Researcher: The target is a spore coat protein U/FanG domain-containing protein from Zetaproteobacteria bacterium CG_4_9_14_3_um_filter_53_7, possibly one domain of it: MNAKSSNKLYILAGMLIAGLLPMQASAYTTTTTMNVSLEVQPVPPNVTVSPLDFGVWTNQSSLSAQTDLIITATPGMAYTVEADFGQNPSGASRFMLHSGGVSTFFYDLFNDAAHTPITTAGTSTPLFSGTATATAATHTIYAVAVPPGGTPLPDAYGFYNDVVTLTISY

The starting binder is a nanobody: QVQLQESGGGLVQAGGSLRLSCAASGSTSGINNYGWYRQAPGKQRELVAVIADDIALYADSVKGRFTISRDNAKNTVYLQMDSLRPEDTAVYYCNANKNGDWDDDYWGQGTQVTVSS

The predicted pose of the binder on its target:
Amino acid sequence: MNAKSSNKLYILAGMLIAGLLPMQASAYTTTTTMNVSLEVQPVPPNVTVSPLDFGVWTNQSSLSAQTDLIITATPGMAYTVEADFGQNPSGASRFMLHSGGVSTFFYDLFNDAAHTPITTAGTSTPLFSGTATATAATHTIYAVAVPPGGTPLPDAYGFYNDVVTLTISY
Amino acid sequence: QVQLQESGGGLVQAGGSLRLSCAASGSTSGINNYGWYRQAPGKQRELVAVIADDIALYADSVKGRFTISRDNAKNTVYLQMDSLRPEDTAVYYCNANKNGDWDDDYWGQGTQVTVSS
């Protein structure tokens, strides 16, 4: 029952150095890693196209129409433009569908004014390829529509429509 | 009042060629569009090609292989069929239409094309 601490330390000479004693650096460290990442992707082309409208059929043997596809992309970027077969295909052939859902109007797409047939590549029609410059590129889509054989009237009157998806690869 | 008679069908080996003809007779003035359609057994009749004035349109399955043409002096339309495939086997029908006259839509009786592998 006697913890006597010897508290009589009378010499202060060591205390002059105590305030300047170097702190020993810890010898123990641990590390971990942090992943840091960034992805650089190409800027997508800006593409616009006006509707392709054959107008009004009033006894013509055929109708021709055209529209412009305007593309702006990073200069030097290669690209291709392809068209699907629309929403009313028969196989890979394109049809506009009457709003009543029965009658059709046959049409096709071309990349020249002479309407040279384009051989499809699998599931699409390859329309254009190009390399972007500092200015927007204009590509003209040409089209021809022909009246169907055996067209019933009056159920054939009215609007015929289709929707074609254009795919730009870059 | 227009009669259409197809000819030139037959049996041909795959990769071969045939030329179909369709002769129009009767009241042929004002015929502006000719077409070729085909019907395989158990399938719906499908469009093959149309010629309107000097413009030809093709079903995609025949592009680059088939050529439609017309000879107005003979009132005859042709279908040149090259690189034939077994899936081209069908009865081929000629169609003619007078410009915008929906009541003057004329059909032939058909000619059989059979492509063997």
């Amino acid at each position: 029952m006697n913890a006597k601490s010897s508290n009589k330390l009378y010499i202060l000479a060591g205390m002059l150095i105590a305030g300047l004693l170097p702190m020993q650096a810890s010898a123990y460290t641990t590390t971990t890693t942090m992943n840091v990442s960034l992805e650089v992707q190409p800027v997508p082309p800006n593409v616009t196209v006006s509707p392709l409208d054959f107008g009004v059929w009033t006894n013509q043997s055929s109708l021709s129409a055209q529209t412009d596809l305007i593309i702006t992309a990073t200069p030097g970027m290669a690209y291709t433009v392809e068209a699907d077969f629309g929403q009313n295909p028969s196989g890979a052939s394109r049809f506009m569908l009457h709003s009543g859902g029965v009658s059709t109007f046959f049409y096709d797409l071309f990349n020249d004014a002479a309407h040279t047939p384009i051989t499809t590549a699998g599931t699409s029609t390859p329309l254009f390829s190009g390399t972007a410059t500092a200015t927007a590129a204009t590509h003209t889509i040409y089209a021809v529509a022909v009246p169907p054989g055996g067209t019933p009237l009056p159920d054939a009157y009215g609007f015929y429509n289709d929707v074609v998806t254009l795919t730009i690869s870059y | 009042q227009v009669q259409l008679q197809e000819s030139g069908g037959g049996l041909v080996q795959a990769g071969g060629s045939l030329r179909l003809s369709c002769a129009a007779s009767g009241s042929t003035s004002g015929i502006n569009n000719y077409g070729w359609y085909r019907q395989a057994p158990g399938k719906q009749r499908e469009l093959v090609a149309v010629i309107a004035d000097d413009i030809a349109l093709y079903a995609d399955s025949v592009k680059g292989r088939f050529t439609i043409s017309r000879d107005n002096a003979k009132n005859t339309v042709y279908l040149q069929m090259d690189s034939l495939r077994p899936e081209d086997t069908a009865v081929y029908y000629c169609n003619a239409n007078k410009n915008g006259d929906w009541d003057d839509d004329y059909w032939g009786q058909g000619t059989q094309v059979t492509v063997s592998s």

With each chain numbered sequentially, how does it sit?

Modeller: Every structure and binding outcome here is a prediction, with no experiment behind it. The binder's Leu47, Val50, Ile55 and Leu57 cover a hydrophobic patch on the target's strands: Phe106, Phe110, Val144 and Val146. Binder Asn32, Asn33, Ala52 and Asp53 gather around target Ser61, while Trp102 in CDR3 rests against target Trp57, Thr151 and Leu153.

Researcher: How do the binder mutations Asn33Pro and Leu57Val affect affinity?

Modeller: Predicted affinity decreases sharply, with no reliable pose. In CDR1, proline cannot reproduce Asn33's hydrogen bond to the backbone of target Ser61. In CDR2, valine probably reaches less of the hydrophobic patch.

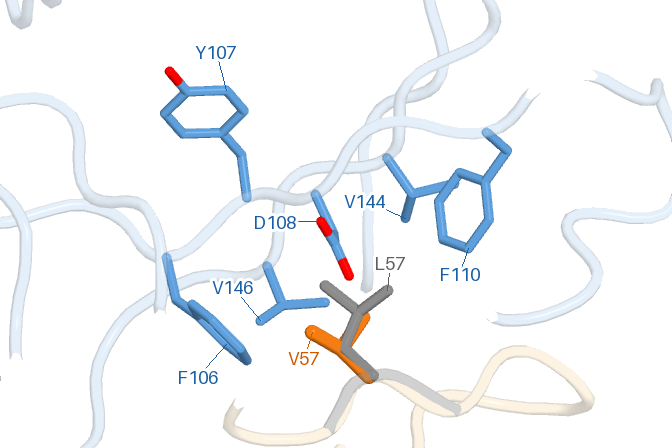
Leu57Val overlaid on the earlier pose near target Phe106 and Val144, with the old side chain gray, the new orange and target residues blue. In every panel, a dashed line is a polar contact in that particular model; some don't hold up in repeat predictions, and the text doesn't count them.

Researcher: Which direction does binding take with Asn32His, Ala52Phe and Asn99Ile?

Modeller: Steeply downward in the prediction, with no convincing placement. Asn32 and Ala52 both touch target Ser61, where phenylalanine may be too bulky. Asn99 only grazes that loop.

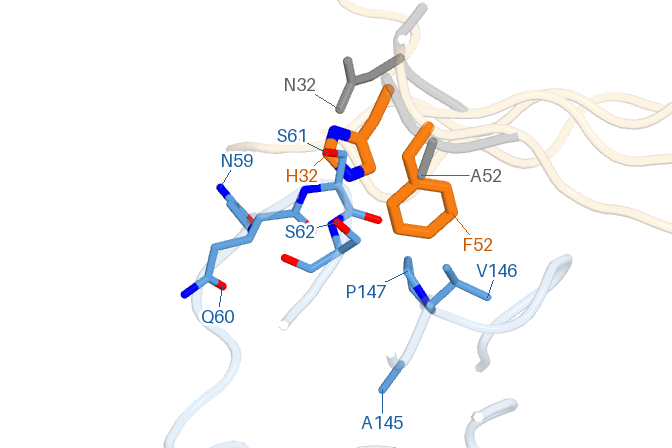
Ala52Phe and Asn32His overlaid on the earlier pose near target Ser61.

Researcher: How does binding shift, if at all, with Val50Ile, Ile55Val and Trp102Tyr?

Modeller: Predicted binding shifts upward, and this mutant becomes the current lead. In CDR2, the larger Ile50 keeps target Val146 and adds Pro148, while Val55 still meets target Val144. Tyr102 retains target Thr151 and Leu153 but loses Trp57. Binder Leu47 and Leu57 gain target Phe95 and Tyr107, respectively. Fuller hydrophobic packing may explain the gain, though no single mutation can be credited.

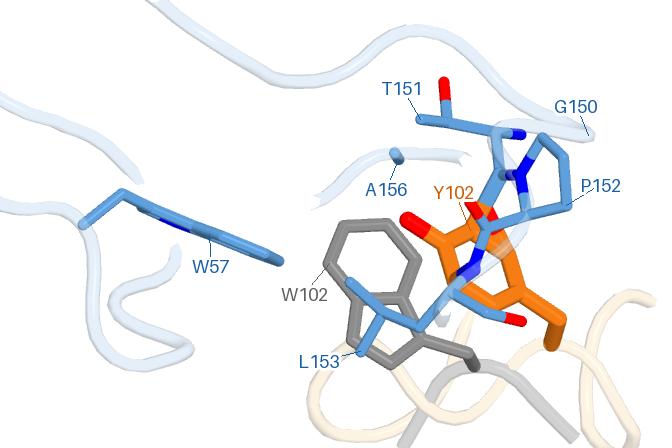
Trp102Tyr near target Trp57, Thr151 and Leu153.

Researcher: Do Asn32Ser, Tyr58Lys and Tyr102Phe make that lead a weaker or stronger partner?

Modeller: Much weaker, by prediction, and its pose is uncertain. Lysine removes the CDR2 ring lying against target Pro117, serine shortens the side chain beside target Ser61, and phenylalanine drops Tyr102's hydroxyl. Any could matter.

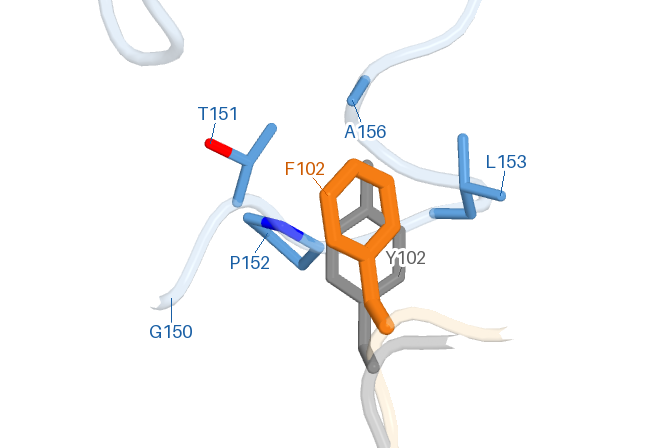
Tyr102Phe overlaid on the earlier pose near target Thr151 and Leu153.

Researcher: Evaluate Leu57Asn, Asn95Tyr and Asn99Leu.

Modeller: Computed affinity falls greatly, and no trustworthy pose emerges. Polar asparagine seems a poor substitute for leucine against target Phe106, Tyr107, Val144 and Val146. The two replaced CDR3 asparagines have little contact to lose.

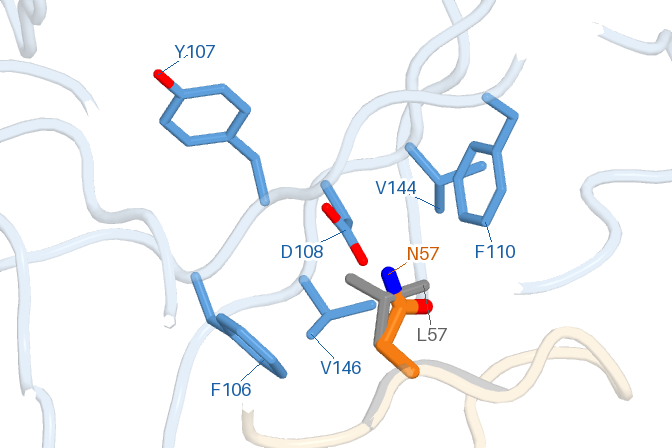
Leu57Asn overlaid on the earlier pose near target Phe106 and Val146.

Researcher: Which way does binding move with Val55Ala and Tyr102Leu?

Modeller: Far downward, as modelled, without a dependable pose. Alanine may fall short of target Val144, and leucine lacks the flat ring that meets target Thr151 and Leu153.

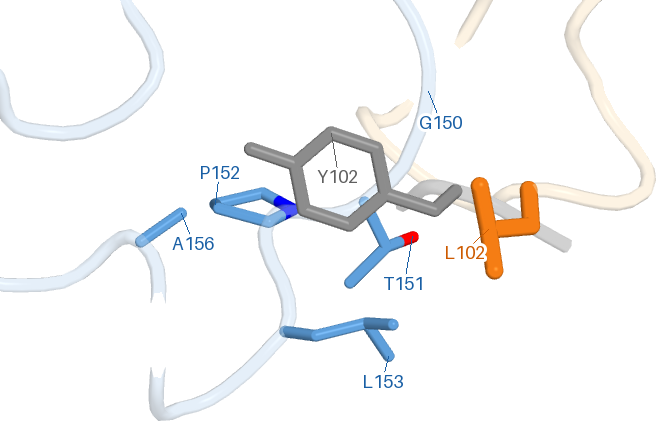
Tyr102Leu near target Thr151 and Leu153.

Researcher: Is there any shift with Ile50Val, Asn99Asp and Tyr102Ile?

Modeller: Predicted binding shifts downward. Val50 keeps target Val146 but loses Pro148, Ile102 makes no lasting contact, and binder Leu47 loses target Phe95. Asp99 gains a hydrogen bond to target Asn59, apparently too little to offset the lost packing.

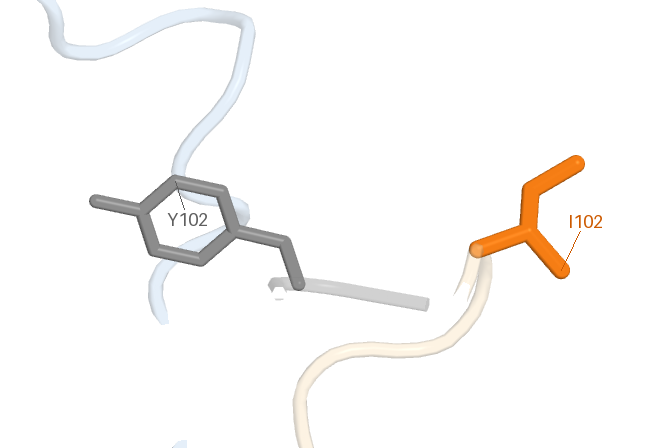
Tyr102Ile, with the old binder overlaid on the new pose and no target residue close enough to draw.

Researcher: Is the Ala59Phe and Tyr102Asn mutant weaker or stronger?

Modeller: It is predicted to be far weaker, with its placement unresolved. Ala59 in CDR2 only brushes target Ser93 and Phe106, but a ring may not fit there. Asparagine also offers target Leu153 less nonpolar surface than tyrosine.

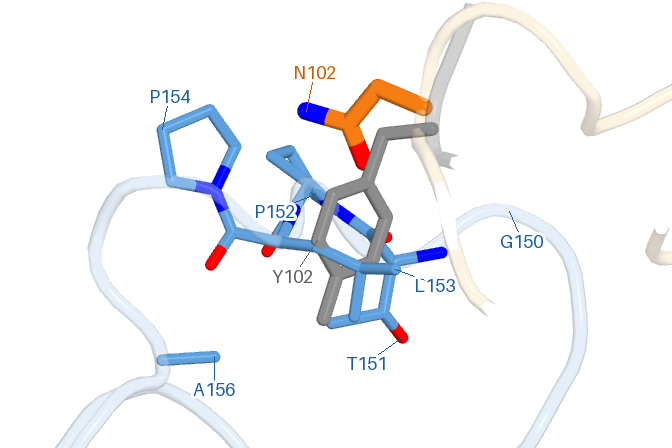
Tyr102Asn near target Thr151, Leu153 and Pro154.

Researcher: What do Ala52Phe, Tyr58Ala and Tyr102Ser do to affinity?

Modeller: Expected affinity drops heavily. With no reliable pose, I can only infer crowding at target Ser61 and lost ring packing at target Pro117 and Leu153.

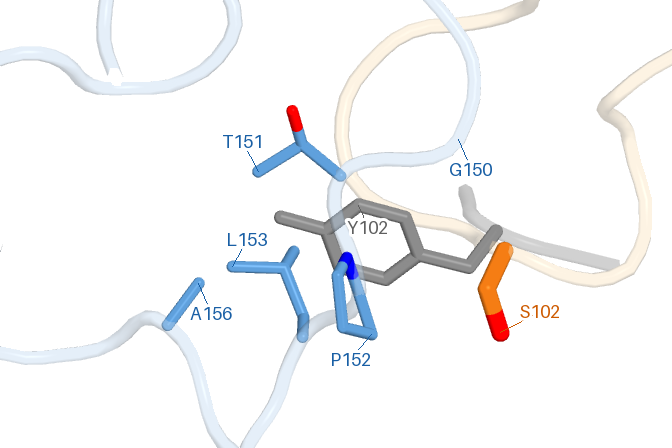
Tyr102Ser overlaid on the earlier pose near target Thr151 and Leu153.

Researcher: Give the direction of any change for Ile50Thr, Asp53Glu and Tyr58Thr.

Modeller: Downward: predicted binding deteriorates greatly, leaving no clear pose. The threonines reduce CDR2's nonpolar surface against target Val146, Pro148 and Pro117. The longer glutamate may misalign the hydrogen bond to target Ser61.

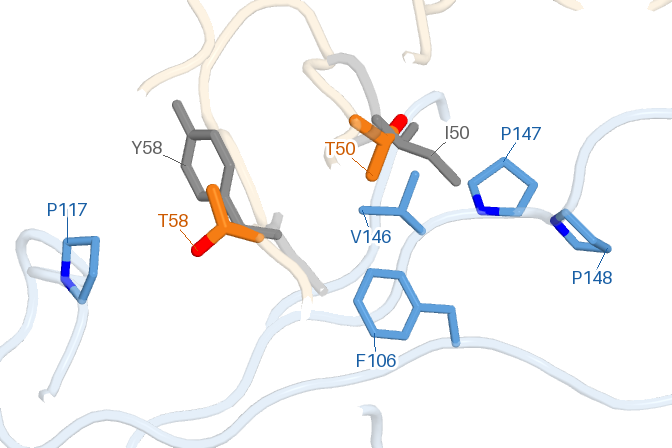
Ile50Thr and Tyr58Thr near target Pro117, Val146 and Pro148.

Researcher: Can you tell me whether binding shifts with Asn32Tyr and Tyr102Phe?

Modeller: Modelled binding shifts far downward, and the pose is doubtful. Tyrosine may crowd target Ser61. Phenylalanine preserves a ring for target Thr151 and Leu153, but both mutants carrying it so far also change binder position 32, so the hydroxyl's importance stays unclear.

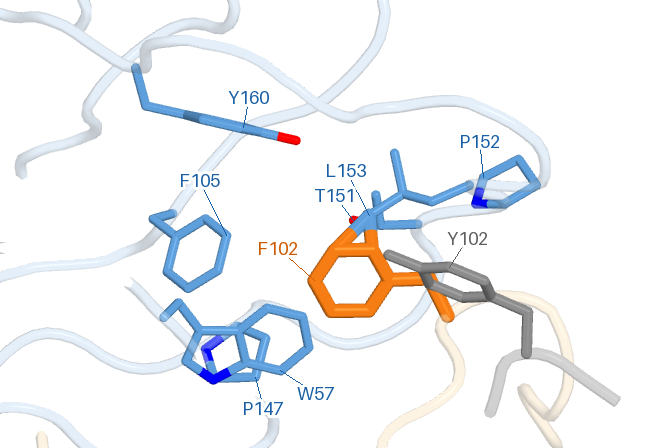
Tyr102Phe near target Trp57, Thr151 and Leu153.

Researcher: Do Asn95His, Asn99Tyr and Gly100His give a weaker or stronger partner?

Modeller: A much weaker one is predicted, with no settled placement. The original CDR3 residues hardly reach target Gly149 and Asn59, so lost contacts don't explain it. Added bulk, or losing glycine's flexibility, might reshape the binder's loop.

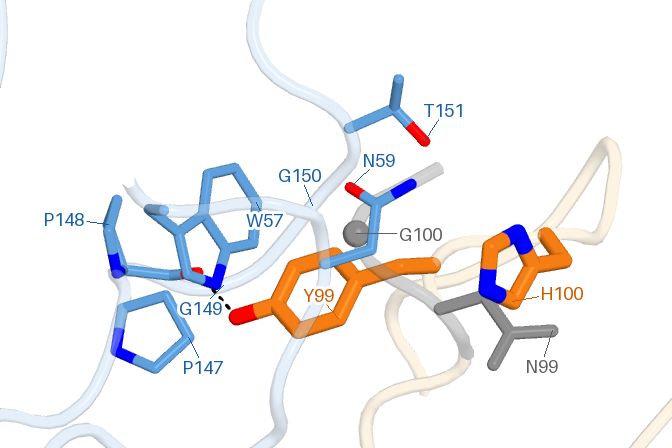
Asn99Tyr and Gly100His near target Trp57, Asn59 and Gly149.

Researcher: Assess the effect of Tyr58Leu and Tyr102His.

Modeller: Predicted affinity decreases steeply, without a credible pose. Leucine may not match tyrosine's flat face against target Pro117, and histidine brings a smaller, more polar ring to target Thr151 and Leu153.

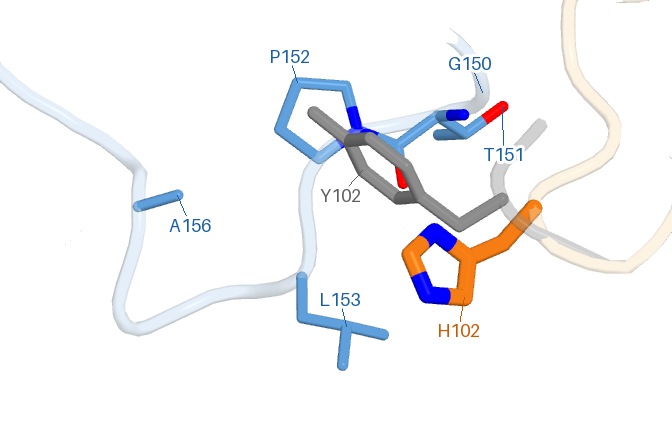
Tyr102His near target Thr151 and Leu153.

Researcher: In which direction do Ile50Leu and Ala52Val take binding?

Modeller: Sharply downward in the prediction, with the pose undetermined. Both look conservative, but leucine branches differently against target Val146 and Pro148, and valine adds bulk beside target Ser61. This stretch of CDR2 may fit tightly.

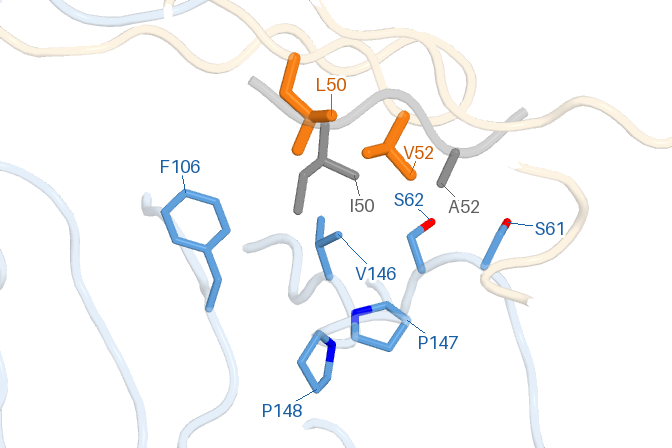
Ile50Leu and Ala52Val near target Ser61, Val146 and Pro148.

Researcher: What shift, if any, follows Asp53Leu, Leu57Trp and Asn95Gln?

Modeller: Computed binding shifts a long way down, and no pose is convincing. Leucine cannot supply Asp53's hydrogen bond to target Ser61, and tryptophan may overfill the space by target Phe106 and Val146. Asn95 only skims target Gly149.

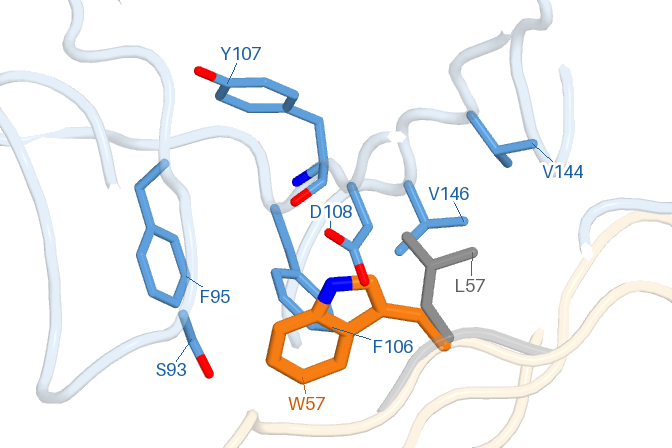
Leu57Trp overlaid on the earlier pose near target Phe106 and Val146.

Researcher: Is the Asn32Leu and Asn99Gln mutant a weaker or stronger partner?

Modeller: Stronger, by prediction, and it becomes the current lead. Binder position 32 trades target Ser61 for Trp57, whose ring suits a nonpolar leucine. The longer Gln99 now rests against target Asn59. Binder Asn33 and Asn97 also gain hydrogen bonds to the target backbone at Pro147 and Pro148, respectively. Either mutation, or both, could be responsible.

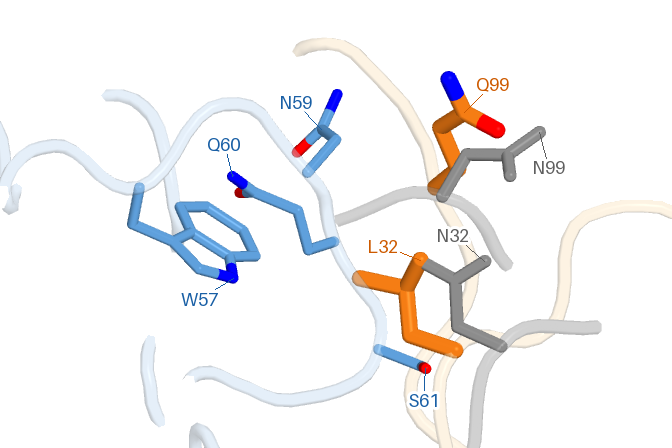
Asn32Leu and Asn99Gln near target Trp57 and Asn59.

Researcher: How do Leu32Phe, Ala52Trp and Tyr102Met affect that lead's affinity?

Modeller: Predicted affinity decreases greatly, with no secure pose. Tryptophan probably crowds target Ser61. The other mutations may disturb Leu32's contact with target Trp57 and Tyr102's contact, which in this lead is with target Pro154.

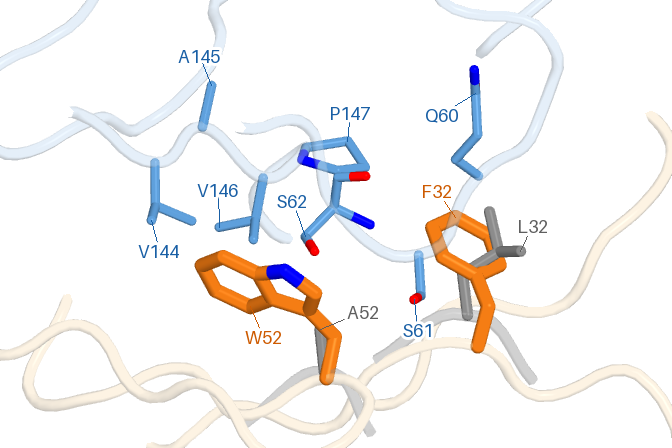
Ala52Trp and Leu32Phe overlaid on the earlier pose near target Ser61 and Val146.

Researcher: Indicate the direction of any change with Leu32His and Ala59Asn.

Modeller: Downward: modelled binding deteriorates greatly, despite new hydrogen bonds. His32 lies along target Asn59, Gln60 and Ser61, bonding to the backbone of the first and last, and binder Asn59 bonds to target Ser93. However, Leu32's packing against target Trp57 disappears, as does binder Asn97's bond to target Pro148. The new polar contacts may not repay those losses and the cost of shedding water.

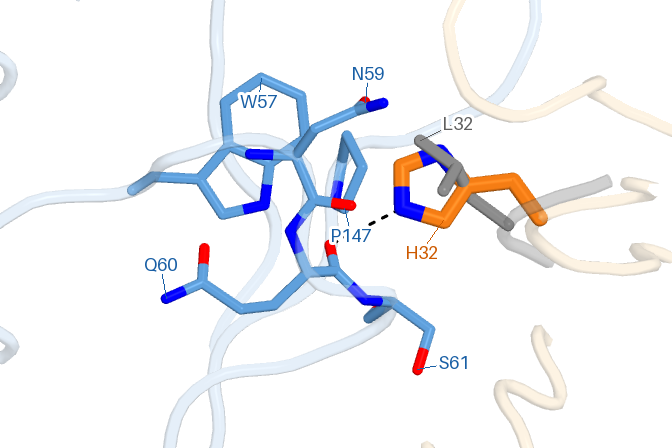
Leu32His near target Trp57, Asn59 and Ser61.

Researcher: Which design is best overall?

Modeller: The one carrying Asn32Leu, Val50Ile, Ile55Val, Asn99Gln and Trp102Tyr. It is predicted to bind far better than the start, with moderate confidence in its interface.

Its sequence is: QVQLQESGGGLVQAGGSLRLSCAASGSTSGILNYGWYRQAPGKQRELVAIIADDVALYADSVKGRFTISRDNAKNTVYLQMDSLRPEDTAVYYCNANKQGDYDDDYWGQGTQVTVSS

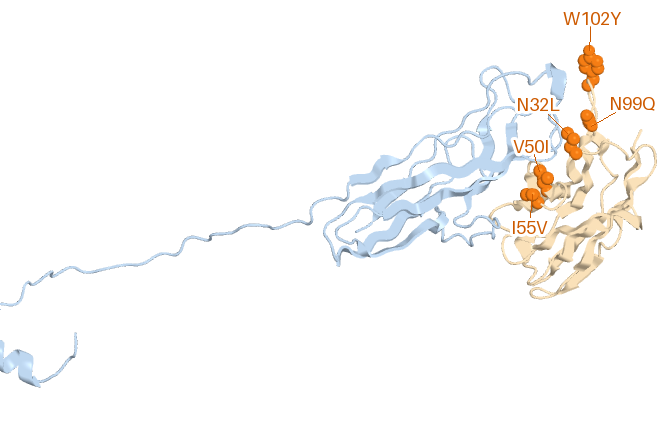
The final complex, with the target pale blue, the binder pale orange and side chains that differ from the start as orange spheres.

Researcher: What does this target want from a binder?

Modeller: The predictions favor medium-sized aliphatic side chains at the center: binder Leu47, Ile50, Val55 and Leu57 over target Phe95, Phe106, Phe110, Val144, Val146 and Pro148. Around them, they favor Leu32 against target Trp57, Gln99 against target Asn59, a small Ala52 beside target Ser61, and the rings of Tyr58 and Tyr102 against target Pro117 and Pro154.

Polar groups complete the modelled interface. Binder Asn33, Tyr37, Asn97 and Asp105 hydrogen-bond to the target backbone from Pro147 to Gly150. Binder Asp53 bonds to target Ser61, Asp60 to target Ser93 and Thr120, and Lys63 forms a salt bridge with target Asp108.

On the binder, the predictions disfavor enlarging Ala52, replacing Leu57 or the tyrosines at 58 and 102, putting rings at 32, and trading nonpolar packing for extra hydrogen bonds. Every mutant combines mutations, so each of these preferences remains an inference.